# Side-chain changes in a minibinder for a bacterial DUF1842 domain-containing protein

Target, a bacterial DUF1842 domain-containing protein: MELLRKATARYRDINVALSEGWVQATPCVSGPMLGAMGIHFTLPGRIGDGQLKADEPELLIYEPIGNGKYRLVGVEYVVLKDEWEQSNPNGGAPVLEGHLLNFVGEPNRYGLPAFYEIHVWAWRDNPLGTFADFNTRVSCEKQPLADGTS

Starting minibinder: MMTRAEMRELLREIERALKSPAAFRAFRRDFLRRNRGNPSDAMKARIYRVLQSDDFDYHDRRFVLYVSATRLRRRLKR

Predicted complex (target, then binder):
């Protein structure tokens, strides 16, 4: 946890993340019952390289808080199944800091190949737990209107 | 299966598409036209489905392109 918080503290200012090349990967995603997953930003080149590093999360997670402002609430680690298995042929599913990553098969809502993932709520306490998929203190209610054009 | 030359060309096209919304729209139109009929290569087939389906928005589509580019770079290093 401390290594992750140290590596991502500067991203509490979303403009720092944007200046370093992080781009929005998802809209804000609400949970089916309580809380949300937030808005995911990715740094191009991290997903698909077959590696997991505790100080290099693949995604930053932001909560929209209105007036064009965003709060850093956590991160997500992602590794594609095929690339992970190529790098770890006998290792089984990835484990990060004692936690087994969740498997997401294909097809999935993101249009991605199958992957392993885990959320880490390092920047917003989660009553459901630090590694739960949704955080009850995160809301998508203040999400700006979508501006995609494709 | 793509040849190495085909992978390098697709990578260049994706990198161009990621530079602007206009470049993305041109890539989407051209890619869907060229690959109509369900491409046999798995990466092309996935890109085709994501670009064609209304279930994915602009951010979803760009995300798949970023991931595809990284996978292409990894494959071309081998």
């Amino acid at each position: 946890m401390e290594l992750l918080r140290k590596a991502t503290a500067r991203y509490r200012d979303i403009n720092v993340a944007l200046s370093e090349g992080w781009v929005q990967a998802t809209p804000c995603v609400s949970g089916p019952m309580l809380g949300a997953m937030g808005i995911h930003f990715t740094l191009p080149g991290r997903i698909g390289d077959g590696q997991l590093k505790a100080d290099e999360p693949e995604l930053l997670i932001y909560e929209p808080i209105g007036n064009g402002k965003y709060r850093l609430v956590g991160v997500e680690y992602v590794v594609l199944k095929d690339e992970w298995e190529q790098s770890n042929p006998n290792g089984g599913a990835p484990v990060l800091e004692g936690h087994l990553l969740n498997f997401v098969g294909e097809p999935n809502r993101y249009g991605l190949p199958a992957f392993y993932e885990i959320h880490v709520w390092a920047w917003r306490d989660n009553p459901l737990g630090t590694f739960a998929d949704f955080n009850t203190r995160v809301s998508c209610e203040k999400q700006p209107l979508a501006d995609g054009t494709s | 299966m793509m040849t190495r030359a085909e992978m390098r060309e697709l990578l260049r096209e994706i990198e161009r598409a990621l530079k602007s919304p206009a470049a993305f729209r041109a890539f989407r139109r051209d890619f869907l036209r060229r690959n109509r009929g369900n491409p046999s290569d798995a990466m092309k087939a996935r890109i085709y489905r994501v670009l064609q389906s209304d279930d994915f928005d602009y951010h979803d589509r760009r995300f798949v392109l970023y991931v595809s580019a990284t996978r292409l770079r990894r494959r071309l290093k081998r």

All structures and binding effects described here were computed, and none was measured.

## 1. Arg61Phe

Arg61Phe left the binder about as likely to bind, by the model. Neither side chain at this helix 4 position held a steady contact with the target, which probably explains the indifference. The starting design remained the template, the best design so far and the basis for the next mutant.

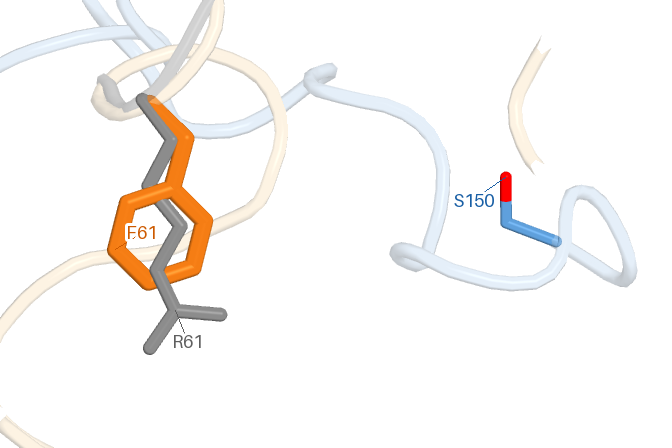
Arg61Phe near target Ser150, with the old side chain gray, the new one orange and the target blue. Here and below, any dashes link polar atoms that lie close in one sampled model; a bond that most other predictions lack is treated as absent in the text.

## 2. Arg61Lys/Tyr66Glu/Thr70Val

The calculation strongly disfavored Arg61Lys/Tyr66Glu/Thr70Val. In the template's helix 4, Tyr66 lay against target Val23 and Pro44, while Thr70 hydrogen-bonded to the backbone of target Gly45 and nestled against Ile47, Gly48 and Asp49. Glutamate suits a nonpolar patch poorly, and valine lacks threonine's hydroxyl. Either could have mattered, but the mutant could not be placed reliably on the target, so its contacts were unknown.

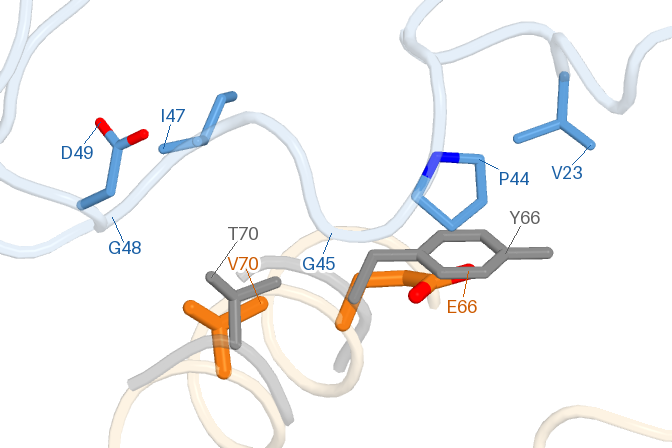
Tyr66Glu and Thr70Val with target Val23, Pro44, Gly45 and Ile47 to Asp49.

## 3. Arg46Met/Tyr58Lys/Arg71Leu

Arg46Met/Tyr58Lys/Arg71Leu was less likely to bind, by the model. Met46 in helix 3 still rested on target Leu112 and Pro113, but the salt bridges from binder positions 46 and 49 to target Glu106 disappeared. In helix 4, Lys58 lost tyrosine's contact with target Ser150, and Leu71 stayed against target Leu80 while giving up the salt bridges to Asp82 and Glu83. Lost charge pairing was a plausible cause, though no change was isolated.

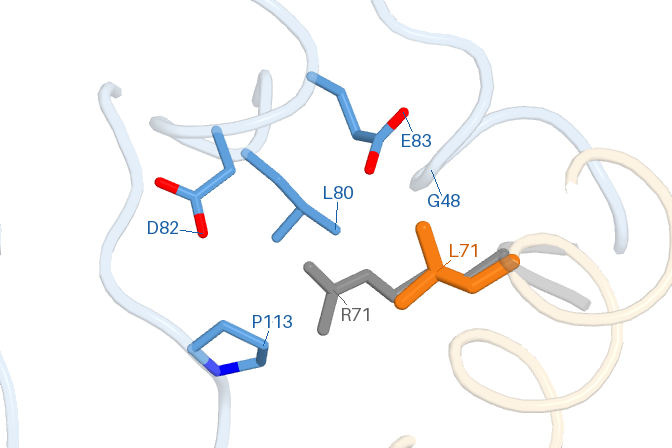
Arg71Leu with target Gly48, Leu80, Asp82, Glu83 and Pro113.

## 4. Asp57Phe

Asp57Phe was heavily disfavored by the calculation. The binder's loop aspartate had only grazed target Pro27, and phenylalanine found no steady partner. The contacts did not explain so large a loss, although aspartate just before a helix often stabilizes its first turn.

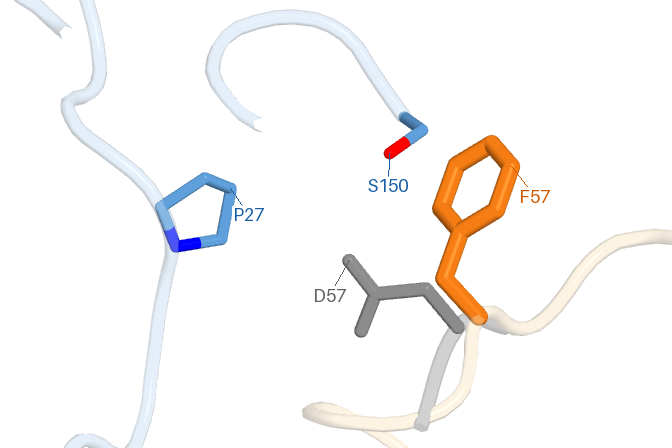
Asp57Phe near target Pro27 and Ser150.

## 5. Asp60Gln

The calculation favored Asp60Gln. Early in helix 4, aspartate had merely brushed target Ala25 and Tyr110, whereas glutamine settled against Pro27. Its extra methylene and lack of charge probably made it a better neighbor for the nonpolar proline ring. This mutant became the template.

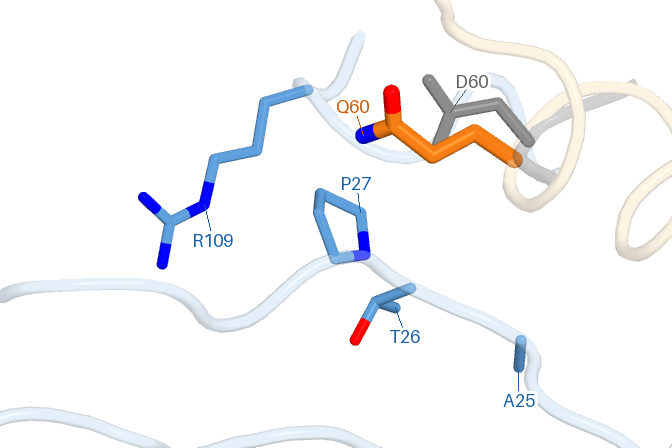
Asp60Gln with target Ala25, Thr26, Pro27 and Arg109.

## 6. Asp54Pro

Asp54Pro made no appreciable difference to the calculation. This binder loop position had no lasting target contact before or after, and the loop apparently accommodated proline's restricted backbone. The change was not kept.

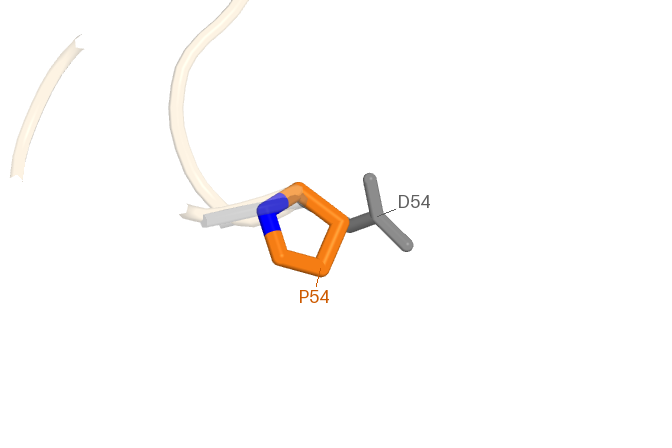
Asp54Pro, with no target residue close enough to show.

## 7. Lys44Leu/Arg61Lys/Arg78Gln

By the model, Lys44Leu/Arg61Lys/Arg78Gln was more likely to bind. Binder positions 44, in helix 3, and 61, in helix 4, stayed clear of the target, and the C-terminal Gln78 skimmed target Gln86 just as arginine had. The contacts therefore offered no explanation, and any benefit from the lower positive charge was conjecture. All three changes passed into the new template.

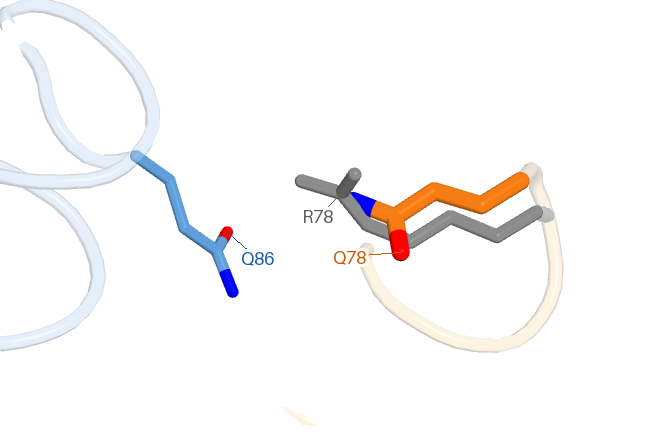
Arg78Gln beside target Gln86.

## 8. Arg46Ser/His59Tyr/Tyr66Met

Arg46Ser/His59Tyr/Tyr66Met was disfavored by the calculation. The short Ser46 lost arginine's salt bridge to target Glu106 and its hold on Leu112 and Pro113. Met66 kept target Val23 but let go of Pro44. Tyr59, in helix 4, added target Thr26 to histidine's contact with Gln24, and binder Gln60 gained a hydrogen bond to the backbone of target Arg109. The lost nonpolar contacts may have outweighed these additions, or tyrosine may itself have fitted poorly.

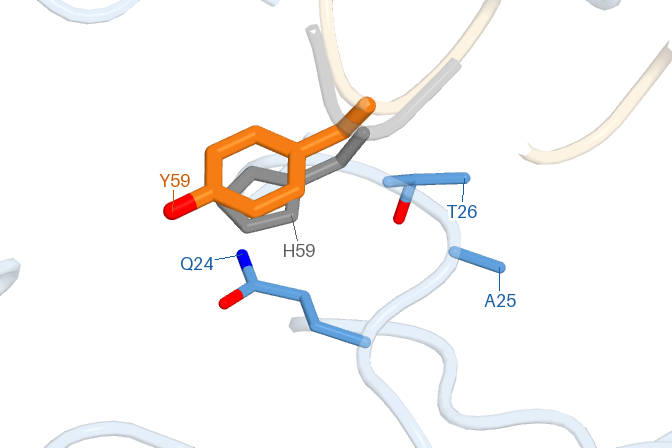
His59Tyr with target Gln24, Ala25 and Thr26.

## 9. His59Trp

His59Trp made binding less likely, by the model. Like tyrosine, tryptophan reached target Thr26 as well as Gln24, and binder Asp57 now leaned on target Pro27. The added contacts did not account for the decline; perhaps this fairly polar edge of the site offered little reward for a large ring.

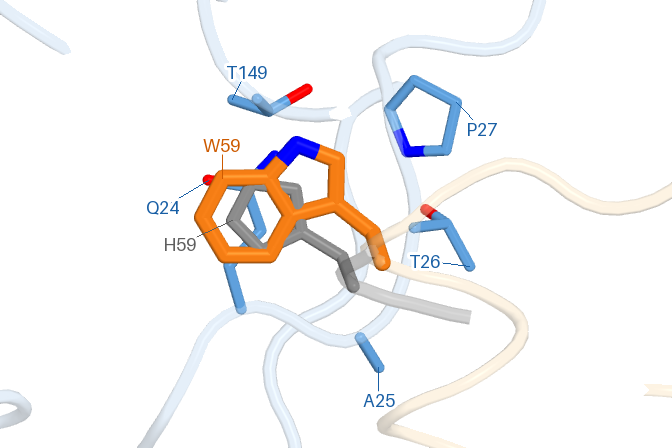
His59Trp with target Gln24 to Pro27 and Thr149.

## 10. Phe56Thr/His59Thr/Gln60Tyr

Phe56Thr/His59Thr/Gln60Tyr was far less likely to bind, by the model. Phe56, in the loop before helix 4, had covered target Tyr110 and Gly111, but threonine made no steady contact. Thr59 spread along target Gln24 to Pro27, and Tyr60 met Thr26, Pro27 and Tyr110. Meanwhile, binder Phe63 lost a contact with target Leu59, and binder Arg71 lay less closely against target Glu83. The combination may have shifted how helix 4 sat.

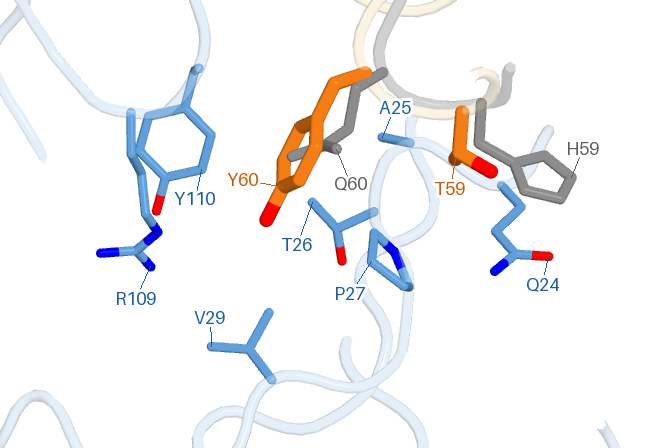
His59Thr and Gln60Tyr with target Gln24 to Pro27, Val29, Arg109 and Tyr110.

## 11. Arg46Ile/Phe56Gln/Val64Leu

The calculation rated Arg46Ile/Phe56Gln/Val64Leu about level with the template, which was retained. Ile46 gave up the salt bridge but still lay against target Glu106, Leu112 and Pro113. Gln56 preserved the contacts with target Tyr110 and Gly111 and hydrogen-bonded to the Arg109 backbone. In helix 4, Leu64 traded target Gly111 for Leu112, which binder Val67 no longer touched. Keeping this surface covered may have been enough, though gains and losses could have canceled.

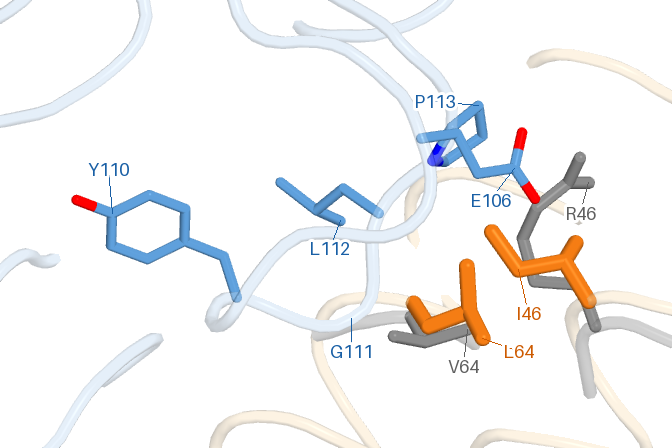
Arg46Ile and Val64Leu with target Glu106 and Tyr110 to Pro113.

## 12. Arg46Tyr/Phe63Trp/Gln78Leu

The model made Arg46Tyr/Phe63Trp/Gln78Leu much less likely to bind. Tyr46 exchanged the salt bridge to target Glu106 for a hydrogen bond to the Gly111 backbone, and Leu78 lost a faint contact with target Gln86. Trp63 occupied phenylalanine's site among target Ala25, Thr42, Ile47, Leu59 and Leu112 and extended to Thr26. Binder Val64 and Val67, however, came away from target Gly111 and Leu112. The larger ring may have propped helix 4 off the surface, but it was not tested alone.

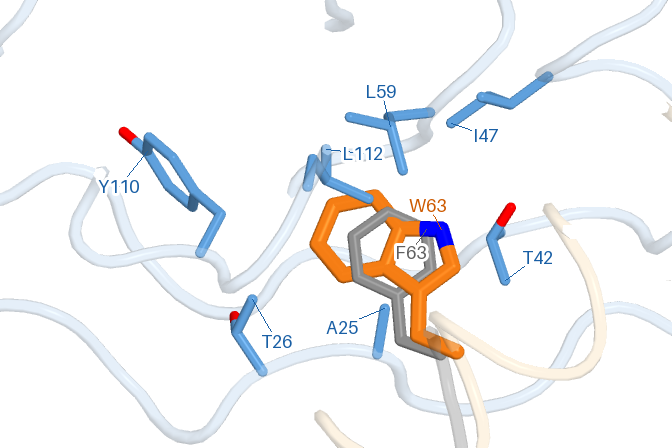
Phe63Trp among target Ala25, Thr26, Thr42, Ile47, Leu59, Tyr110 and Leu112.

## 13. Arg71Tyr

Arg71Tyr was strongly disfavored by the calculation. Arginine had lain along target Leu80 and Pro113 and paired its charge with Asp82 and Glu83, whereas tyrosine scarcely reached Glu83. Binder Arg74 took up a salt bridge to target Glu83 but lost its hydrogen bond to Gln86. A rigid, neutral ring apparently could not replace a flexible chain with a positive tip.

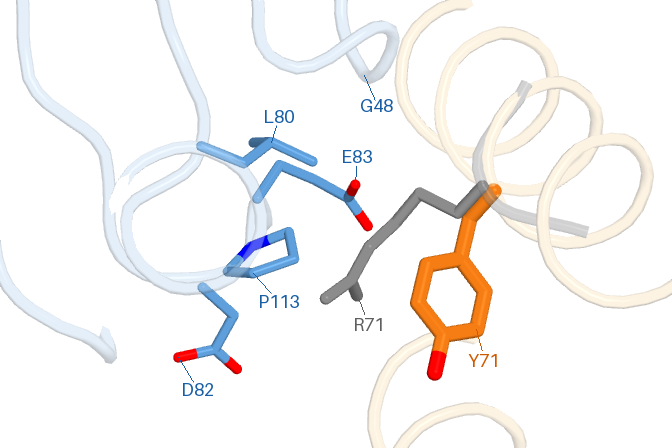
Arg71Tyr with target Gly48, Leu80, Asp82, Glu83 and Pro113.

## 14. Arg71Phe

With Arg71Phe, binding was far less likely, by the model. The ring rested on target Glu83 without engaging Leu80 or Pro113, and it could form no salt bridge. Binder Arg74 again paired with target Glu83, losing its hydrogen bonds to Gln86 and the Asp49 backbone. Tyrosine's hydroxyl thus seemed not to have been the main problem.

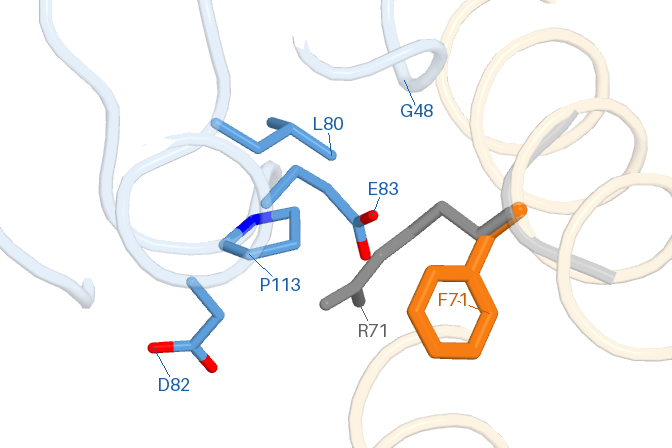
Arg71Phe beside target Asp82 and Glu83, with Gly48, Leu80 and Pro113.

## 15. Gln60Asp

The calculation disfavored Gln60Asp, a return to the starting residue. Glutamine's firm contact with target Pro27 gave way to glancing ones with Ala25, Thr26, Pro27 and Tyr110, and binder Phe63 lost touch with target Leu59. This supported mutant 5 and suggested that position 60 also influenced how the nearby phenylalanine was seated.

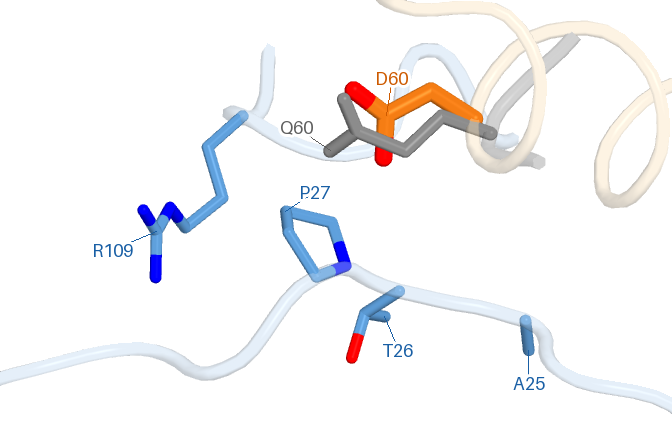
Gln60Asp with target Ala25, Thr26, Pro27 and Arg109.

## 16. Arg71Trp

By the model, Arg71Trp was less likely to bind. Tryptophan lay against target Glu83 and hydrogen-bonded to it, which may explain why it cost less than tyrosine or phenylalanine. It still lacked arginine's salt bridges and its contacts with target Leu80 and Pro113, and binder Arg74 once more left target Gln86 to pair with Glu83.

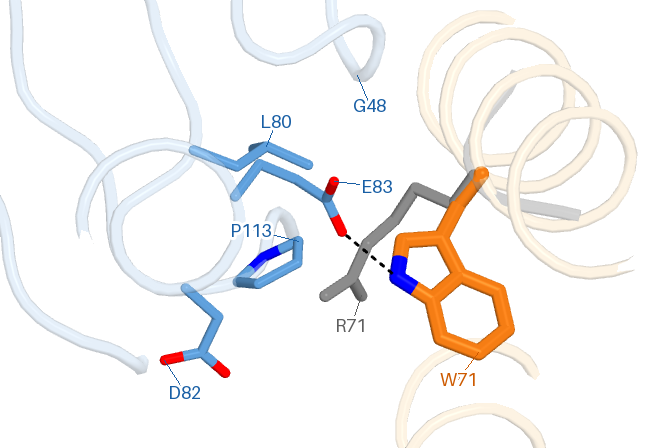
Arg71Trp with target Gly48, Leu80, Asp82, Glu83 and Pro113.

## 17. Phe63Tyr

Phe63Tyr was sharply disfavored by the calculation. The ring stayed among target Ala25, Thr42, Ile47 and Leu112 but lost Leu59, and its new hydroxyl gained no hydrogen bond to the target. Taken with the tryptophan in mutant 12, this suggested a snug, largely nonpolar pocket with little tolerance for added size or polarity.

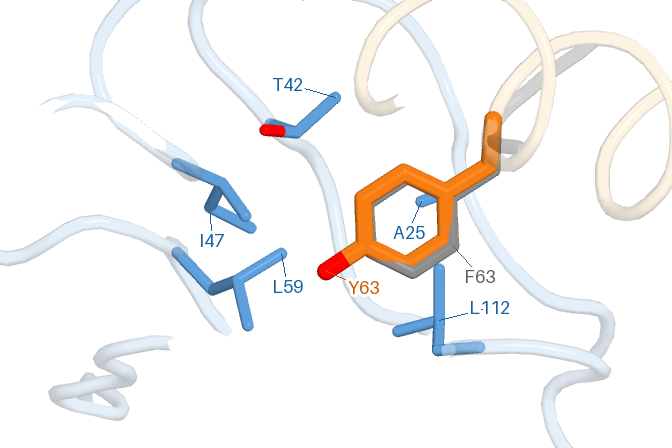
Phe63Tyr among target Ala25, Thr42, Ile47, Leu59 and Leu112.

## 18. Arg49Phe/Phe56Met/Gln60Lys

Arg49Phe/Phe56Met/Gln60Lys came out much less likely to bind, by the model. In helix 3, Phe49 lost the salt bridge to target Glu106 and found nothing in its place. Met56 only skimmed target Tyr110 and Gly111. Lys60 kept the contact with target Pro27, but brought a positive charge into the neighborhood of Arg109. Each change could have contributed.

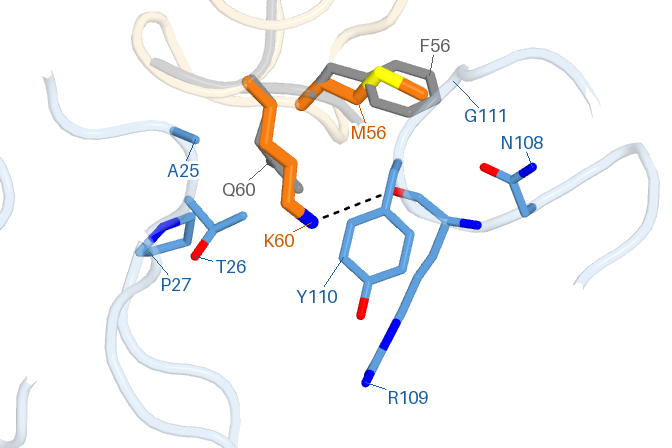
Phe56Met and Gln60Lys with target Ala25 to Pro27 and Asn108 to Gly111.

## 19. Leu44Lys

Leu44Lys was neither favored nor disfavored by the calculation, and the template kept leucine. Neither residue made steady contact with the target. The reversal suggested that the gain in mutant 7 owed more to Arg61Lys, Arg78Gln or their combination.

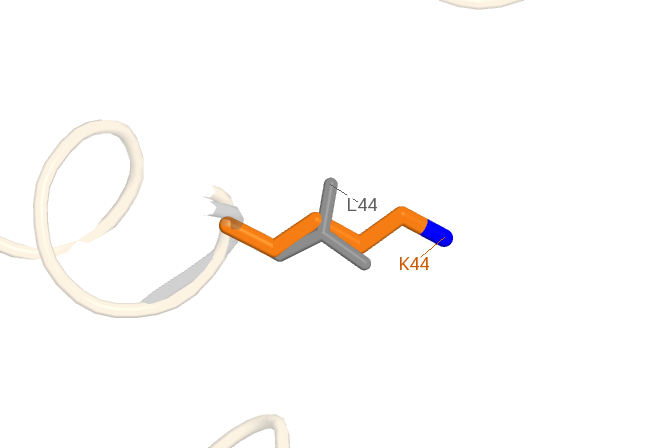
Leu44Lys, with no target residue near enough to show.

## What the predictions favor against this target

The best design was the template from mutant 7, carrying Lys44Leu/Asp60Gln/Arg61Lys/Arg78Gln. By the model, it was far more likely to bind than the starting design, and its interface was predicted with confidence.

Final minibinder: MMTRAEMRELLREIERALKSPAAFRAFRRDFLRRNRGNPSDAMLARIYRVLQSDDFDYHQKRFVLYVSATRLRRRLKQ

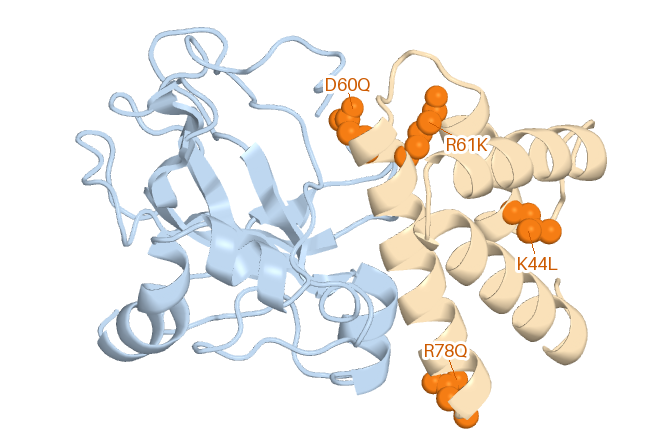
The final complex, with the target pale blue, the binder pale orange and the side chains that differ from the start as orange spheres.

Helix 4 carried most of the modelled interface. The predictions favored phenylalanine at binder position 63, filling the pocket formed by target Ala25, Thr42, Ile47, Leu59 and Leu112. At position 71 they favored arginine, whose chain covered target Leu80 and Pro113 while its charge met Asp82 and Glu83. Beside target Pro27, neutral glutamine was preferred to aspartate at position 60.

Support elsewhere was less direct. Binder Tyr66 and Thr70 fitted the target surface around Val23, Pro44 and Gly45, but were changed only in combinations. Positions 46 and 56 seemed to need side chains that kept target Tyr110 to Pro113 covered, with isoleucine and glutamine tolerated in one combination. Binder Val50, Val64 and Val67 added nonpolar contacts there, while Arg49 paired with target Glu106 and Arg74 hydrogen-bonded to target Asp49, Gln86 and Ser87.

The predictions argued against aromatic rings at binder position 71, a larger or more polar ring at 63, tryptophan at 59 and phenylalanine at 57. They favored matching each patch in size and charge, since extra contacts from bulkier side chains repeatedly came without any gain in predicted binding.